# Reading a minibinder's interface with LolB

The starting design is an 86-residue minibinder that lays two helices and a loop against the strands and neighboring loops of its target, the outer-membrane lipoprotein LolB from Burkholderiales.

Target sequence: MRWAALLVTVALLSACATPQRAMQPGEELWSGRLAMTVQSDPPQSFSAGFELRGTPEAGELQLTSPLGTSLATVVWLPGSAEMRQGGQVTRRGSLDELTTELSGTPVPVAALFGWLRGRAGDVPGWQADLTRQSEGRITARRTSPAPVAELRVVVQP

Starting design: MLSKEEIFEQLLEKFGDEAKKHSMNPQFFRMLIGSGMQYMAAKAAAEGKKLEEVSMDQLLEDFKEYLQDYIDYADGINKKFFGLNQ

A model of the two together, with the target as the first chain:
Amino acid sequence: MRWAALLVTVALLSACATPQRAMQPGEELWSGRLAMTVQSDPPQSFSAGFELRGTPEAGELQLTSPLGTSLATVVWLPGSAEMRQGGQVTRRGSLDELTTELSGTPVPVAALFGWLRGRAGDVPGWQADLTRQSEGRITARRTSPAPVAELRVVVQP
Amino acid sequence: MLSKEEIFEQLLEKFGDEAKKHSMNPQFFRMLIGSGMQYMAAKAAAEGKKLEEVSMDQLLEDFKEYLQDYIDYADGINKKFFGLNQ
Repeated sequence: MRWAALLVTVALLSACATPQRAMQPGEELWSGRLAMTVQSDPPQSFSAGFELRGTPEAGELQLTSPLGTSLATVVWLPGSAEMRQGGQVTRRGSLDELTTELSGTPVPVAALFGWLRGRAGDVPGWQADLTRQSEGRITARRTSPAPVAELRVVVQP
Repeated sequence: MLSKEEIFEQLLEKFGDEAKKHSMNPQFFRMLIGSGMQYMAAKAAAEGKKLEEVSMDQLLEDFKEYLQDYIDYADGINKKFFGLNQ
């Protein structure tokens, strides 16, 4: 009885805590809000809160609703990417394949690390507007391939 | 009582046109329903209930507010931070 109550108490405290994964050397952490539009027929959009951590080569993107509930978690490593939602897992060979399934078009999630630091880089098909990056605002557009897509990001801790 | 799957389908049917009105990606809307059901399940659990024990009228009302909050949030991102109207 007491031993079982102690175990349940510890488990409940652990379940109520939302521990953040410790940062590894060289990893970045960004949080805020994002919105994406795709000029398909019909047009499509989504918006979410986000937390982006890791590196372009290996990282995690968590998407959240306005009330803080999890919409999806995307995790990638060299040669693999996974999306987790409500206990379901979708696996693909790359972020591009995975984000295409989610949004209808490849989303260059790895490029966000550079853009958020104010570096445009060479991201094929995408043009970043970093003029407001010091204010925590990024806009990026993809004009090729069709359909046209636009990503807006607001950094908020 | 409706199952979780039947609740999901009711929300999808009831609010699908509203989601389209706001140009919401269909797969994202399904994700939003899932997250909304998680929110409502947590609310029910705080009252000692399973989600399936909440009346469908209450679930529809709660999700309507959840969806409106999302729409306001999405609109706020564009208006407040980018000066755009939707």

All structures and binding effects here are computed predictions, with nothing measured experimentally.

Binder loop residues S23 and N25 pair their backbones with target S45. On the binder's helix 2, F28 rests against target F46 and L71, while helix 3 stretches from target P66 and L67 to R33, R137 and R152. Mutations always refer to the binder, and each variant is built on the current lead, the best design so far.

## M24I

Loop residue M24 only grazes target S45. Can a branched isoleucine matter here?

Result: Predicted affinity increases greatly, and M24I is kept. I24 makes the same faint contact, so the contacts do not explain the gain. Its branching may steady the loop that pairs with LolB.

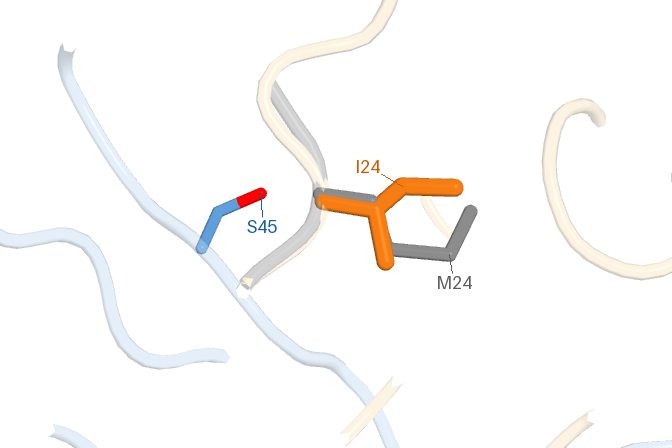
M24I beside target S45, with the old side chain gray, the new one orange and the target in blue. Throughout, dashed lines are the polar contacts of just the one model drawn; the discussion ignores those that don't recur across predictions.

## M31L

On helix 2, M31 lies against target A72, Q85 and L102. What happens with the shorter leucine?

Result: M31L is predicted to boost binding and joins the current lead. Of those partners, L31 retains only Q85, to which its backbone now hydrogen-bonds. A compact, less flexible hydrophobic side chain may fit more easily here.

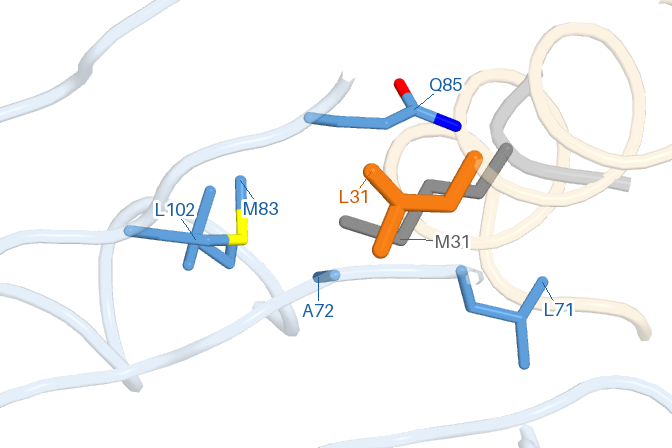
M31L among target L71, A72, M83, Q85 and L102.

## S35E, F82Q and L84H

S35 on helix 2 touches target L71 and bonds through its backbone to target T69. F82 on helix 3 contacts target R137, R152 and V154, and loop residue L84 also meets R152. How do three polar replacements fare?

Result: The variant is far inferior by the score. E35 hydrogen-bonds to target S65 and T69, but Q82 and H84 find no lasting partners. The lost nonpolar packing probably outweighs the new bonds, though the mutations are not tested separately.

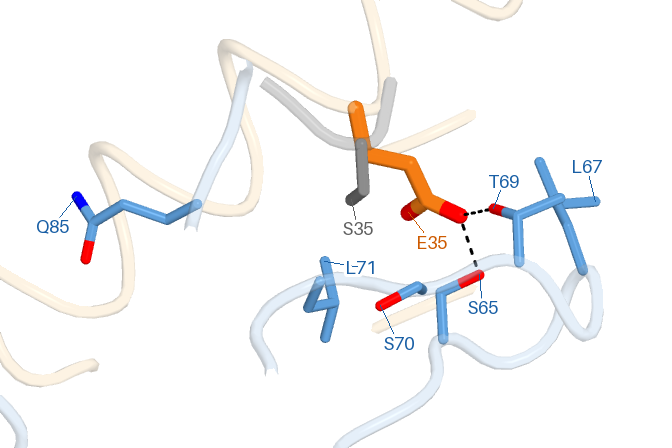
S35E near target S65, T69, S70 and L71.

## L31N and Y66H

L31 sits against target Q85, while Y66 on helix 3 touches target L67 and hydrogen-bonds to target S65 and T69. Can asparagine and histidine fill these roles?

Result: Predicted affinity decreases sharply. The binder cannot be placed reliably, so its new contacts are unknown. Making position 31 polar, shortening the reach of position 66, or both could be responsible.

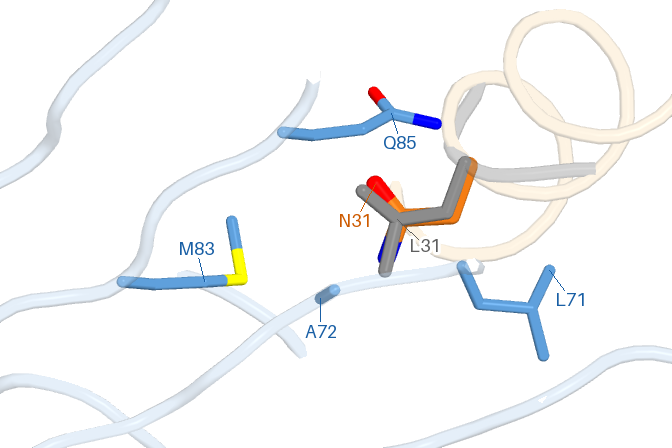
L31N, laid onto the earlier design's pose, near target L71, A72, M83 and Q85.

## G34K and Y39H

On helix 2, G34 brushes target Q85 and Y39 leans on target L67. What comes of adding a lysine and shrinking the ring?

Result: Predicted affinity is essentially unchanged, and the current lead stays. K34 packs against target Q85 and hydrogen-bonds to target Q88, while H39 keeps the old contact. Binder Q38 and Y66 each lose a hydrogen bond, perhaps offsetting the additions.

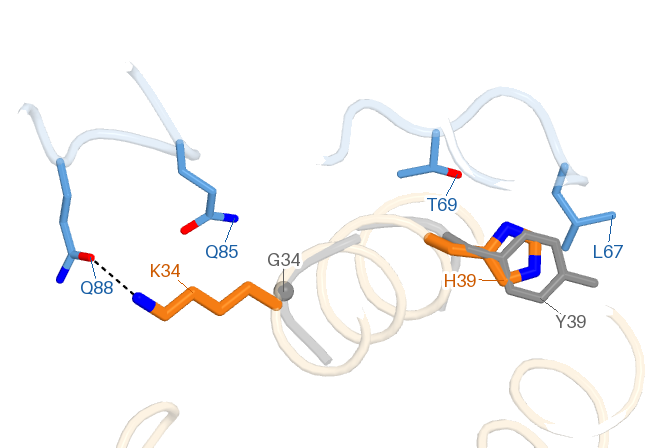
Y39H and G34K with target L67, T69, Q85 and Q88.

## Y73F and F81E

On helix 3, Y73 nestles among target R33, S47, A48 and P66, hydrogen-bonding to the target backbone at A48 and G49. F81 lies against target R137 and V154. What follows when one loses its hydroxyl and the other becomes acidic?

Result: The pair is superior by the score and is carried forward. F73 gives up the hydrogen bonds but preserves the packing. E81 still touches target V154 and forms salt bridges with target R33 and R137. Charge pairing is a plausible cause, although neither mutation is tested alone.

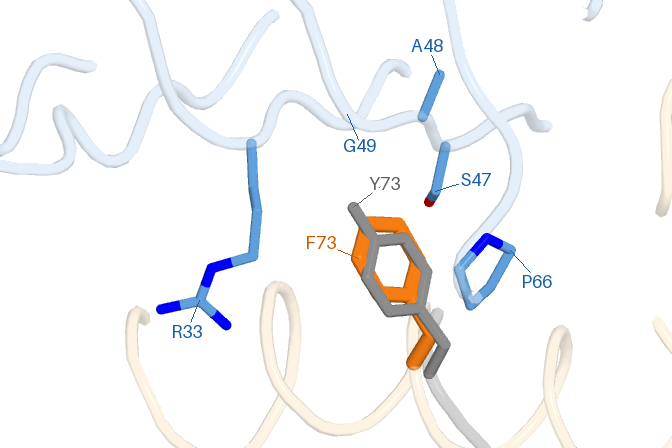
Y73F among target R33, S47, A48, G49 and P66.

## F82A

F82 now contacts target R137, I138, R152, V153 and V154. What does trimming it to a methyl group do?

Result: F82A is predicted to diminish binding. A82 has no stable contact, and neighboring E81 loses its salt bridge to target R33. The ring appears to anchor this end of helix 3.

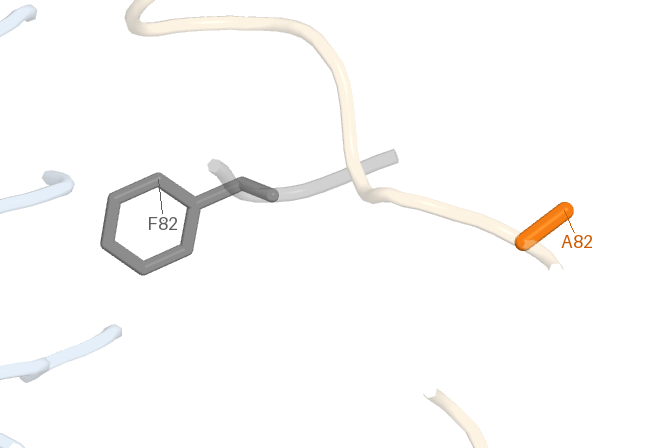
F82A, with the old binder laid onto the new pose.

## A42R

A42 on helix 2 has no consistent partner on LolB. Does arginine's long reach make a difference?

Result: The variant is about level by the score and is not kept. R42 only skims target T69. Binder S35 gains hydrogen bonds while Y66 loses one, apparently with little net effect.

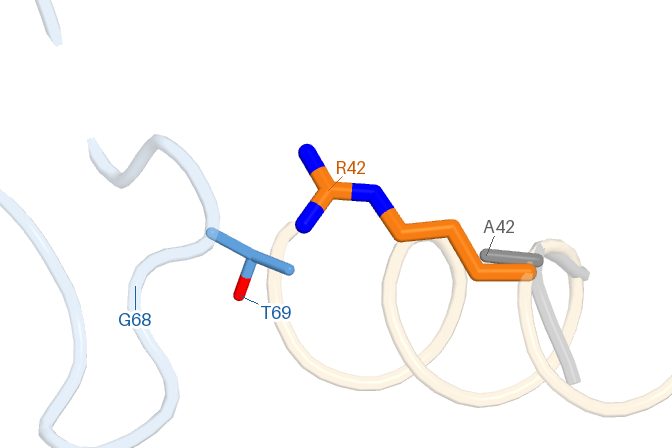
A42R near target G68 and T69.

## E81D

E81 bridges target R33 and R137. How does the same charge perform on a shorter side chain?

Result: Predicted affinity holds steady, so E81 stays. D81 makes both salt bridges and still touches target V154, suggesting that charge matters more here than exact length.

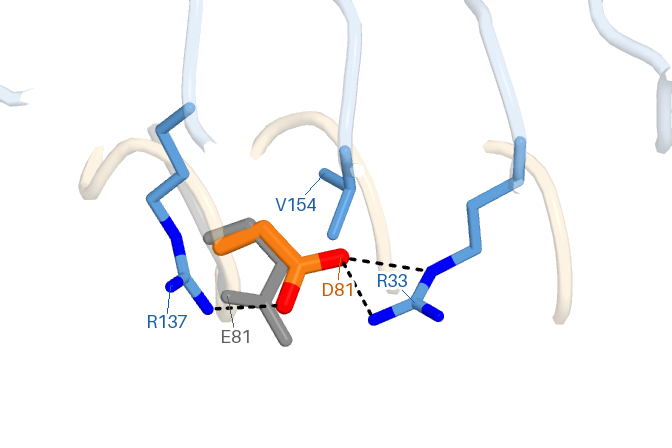
E81D with target R33, R137 and V154.

## F82W

F82 spans the target strands carrying R137 and R152. What does a larger aromatic ring bring?

Result: Predicted affinity decreases. W82 holds on to target R152, V153 and V154 but loses R137 and I138. With alanine also falling short, the site seems to prefer phenylalanine's size and shape.

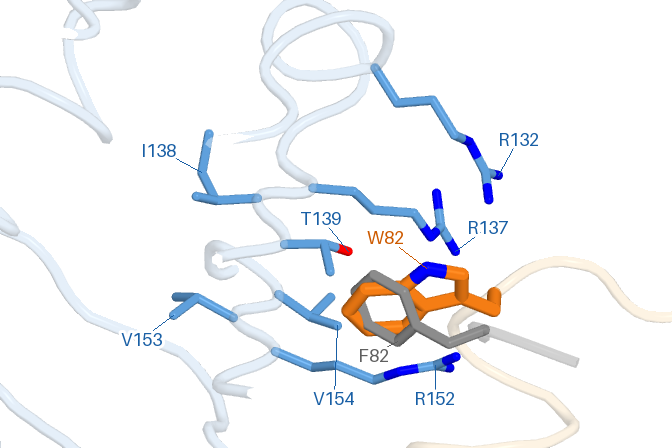
F82W near target R137, I138, R152, V153 and V154.

## S23T

Loop residue S23 touches target P43 and uses its backbone to bond with target S45. Does threonine's extra methyl group change anything?

Result: There is no appreciable change in predicted binding, and S23 remains. T23 keeps those contacts and adds a side-chain hydrogen bond to target S45. Such a bond may earn little if it merely replaces one to water.

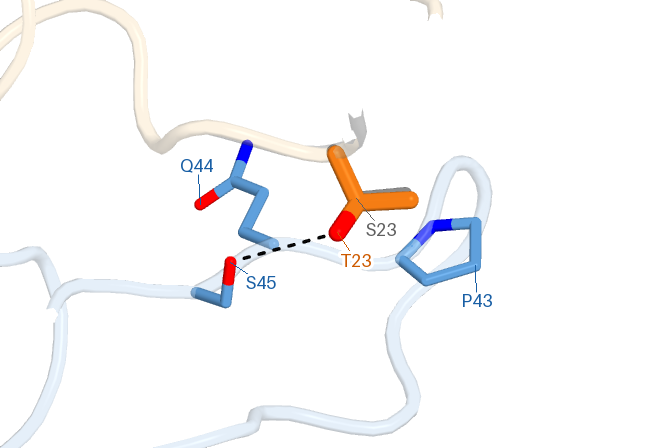
S23T beside target P43, Q44 and S45.

## S23F

S23 offers only a small, polar side chain beside target P43 and S45. What if it becomes large and nonpolar?

Result: The variant roughly ties with the current lead by the score and is set aside. F23 reproduces serine's contacts, as expected if this position works mainly through its backbone.

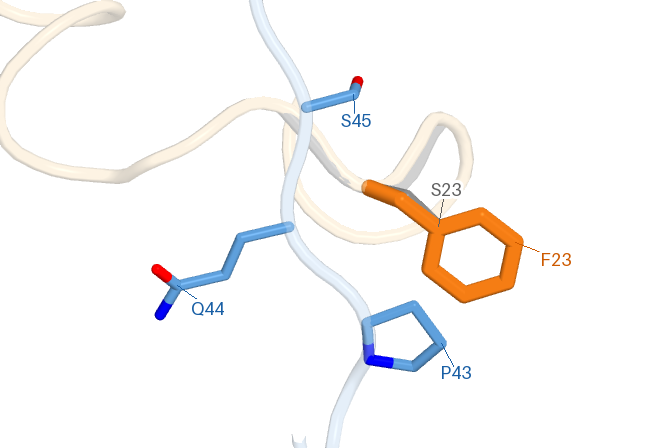
S23F beside target P43, Q44 and S45.

## N25A

In the same loop, N25 hydrogen-bonds to target Q44 and the backbone of target S103, while its own backbone pairs with target S45. How much does its amide side chain matter?

Result: Predicted affinity hardly moves, and N25 is retained. A25 loses the side-chain bonds but rests against target Q44 and preserves the backbone pairing, which again seems to be the loop's main contribution.

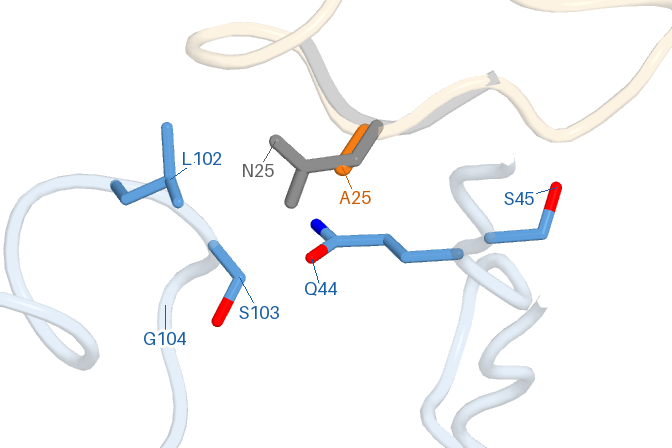
N25A near target Q44, S45 and S103.

## Y70D and F73L

Y70 on helix 3 covers target S47 and P66 and hydrogen-bonds to the S47 backbone. F73 shares both partners and also meets target R33 and A48. What happens without these rings?

Result: Together the mutations are predicted to diminish binding. L73 keeps the same partners, whereas D70 scarcely reaches its own. That points toward lost packing at position 70, without ruling out a cost from leucine.

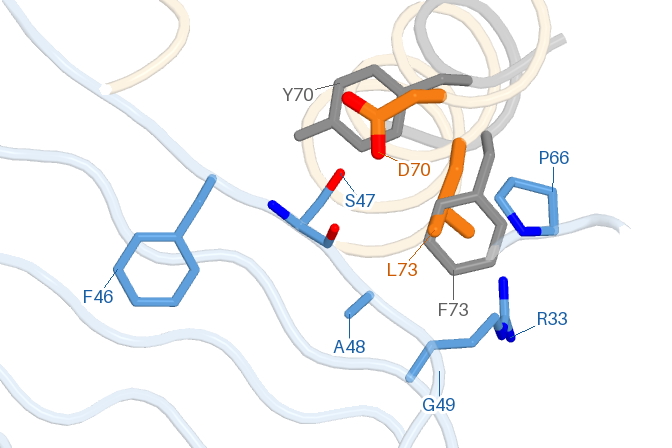
F73L and Y70D with target R33, S47, A48 and P66.

## Y70Q and I77R

Y70 lies over target S47 and P66, and farther along helix 3, I77 meets target R33, L34 and A35. How do glutamine and arginine compare?

Result: Predicted affinity decreases steeply. Q70 hydrogen-bonds to target S47 and still touches target P66, but R77 makes no persistent contact. A positive charge probably suits this arginine-rich surface poorly, though losing the ring at 70 may contribute.

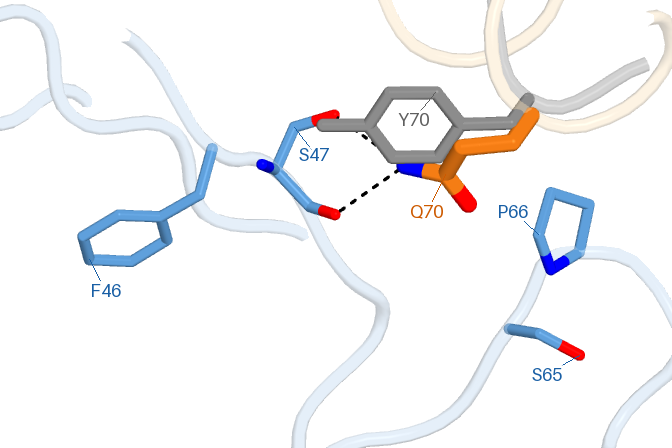
Y70Q near target F46, S47, S65 and P66.

## S23N, L31V and D69E

S23 pairs with target S45, L31 contacts target Q85 and L102, and D69 on helix 3 just brushes target P66 and L67. What do three conservative changes add up to?

Result: Predicted affinity increases, and the variant becomes the current lead. N23 keeps serine's contacts, V31 trades target Q85 for L71, and the longer E69 packs against target L67. Binder Q27 also gains a hydrogen bond to the backbone of target G104. Closer packing against the target's leucines may explain the gain, but no single mutation can be credited.

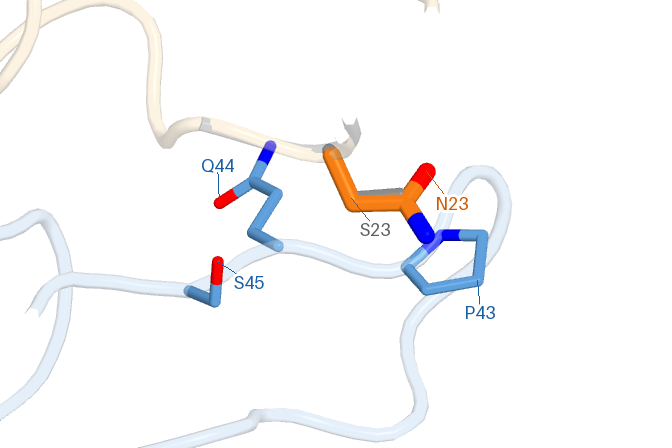
S23N beside target P43, Q44 and S45.

## N23W, I77Y and F82D

N23 sits by target P43 and S45, I77 against target R33 to A35, and F82 across the strands bearing target R137 and R152. What comes of two new rings and an acid near those arginines?

Result: This combination is far inferior by the score. W23 preserves the loop contacts and Y77 extends to target R152, V153 and V154, but D82 has no steady partner and binder E81 loses its bridge to target R33. Removing F82 is a likely cause, consistent with F82A, although the other mutations may share the cost.

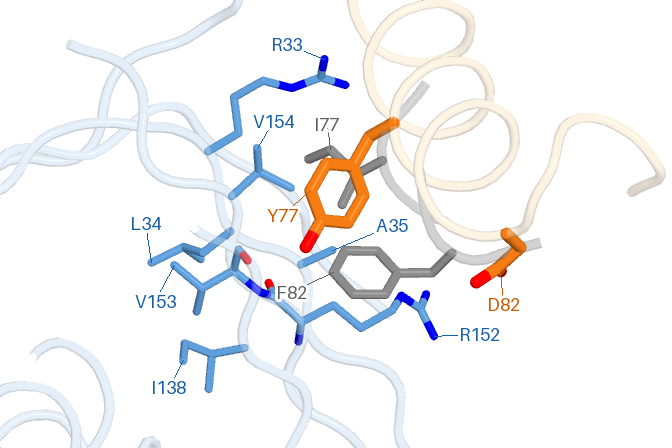
I77Y and F82D near target R33, A35, I138, R152 and V154.

## The final design: S23N, M24I, M31V, D69E, Y73F and F81E

The best design overall is the one completed by S23N, L31V and D69E, and it is far superior to the start by the score.

Final sequence: MLSKEEIFEQLLEKFGDEAKKHNINPQFFRVLIGSGMQYMAAKAAAEGKKLEEVSMDQLLEDFKEYLQEYIDFADGINKKEFGLNQ

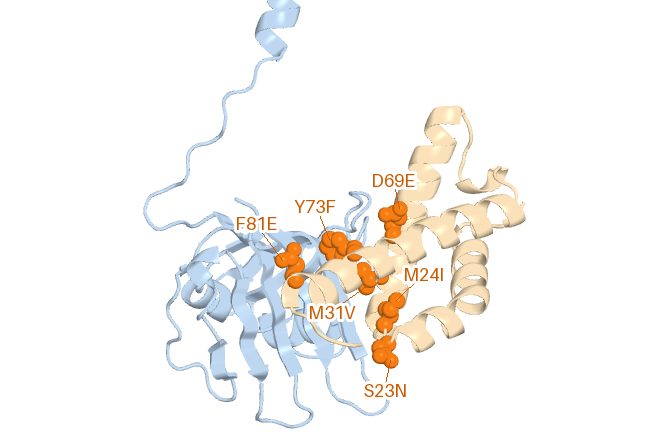
The final complex, with LolB pale blue, the binder pale orange and side chains that differ from the start as orange spheres.

## What LolB wants from a binder

Along helix 3, the predictions favor nonpolar packing with a well-placed negative charge. Phenylalanine is preferred at binder position 82, over both alanine and tryptophan, while either glutamate or aspartate at 81 pairs with target R33 and R137. Binder Y70, F73 and I77 cover the adjoining strands, and Y66 and E69 meet target L67.

On helix 2, the favored designs carry a compact hydrophobic residue at 31, near F28. In the preceding loop, positions 23 and 25 pair with target S45 through their backbones and tolerate the single substitutions tried. Isoleucine is strongly preferred to methionine at 24, despite making little contact.

The predictions argue against replacing F82, and against the combinations that remove Y70, put arginine at 77, or pair a polar residue at 31 with histidine at 66. Extra hydrogen bonds bring little predicted benefit by themselves, so preserving the packing comes first.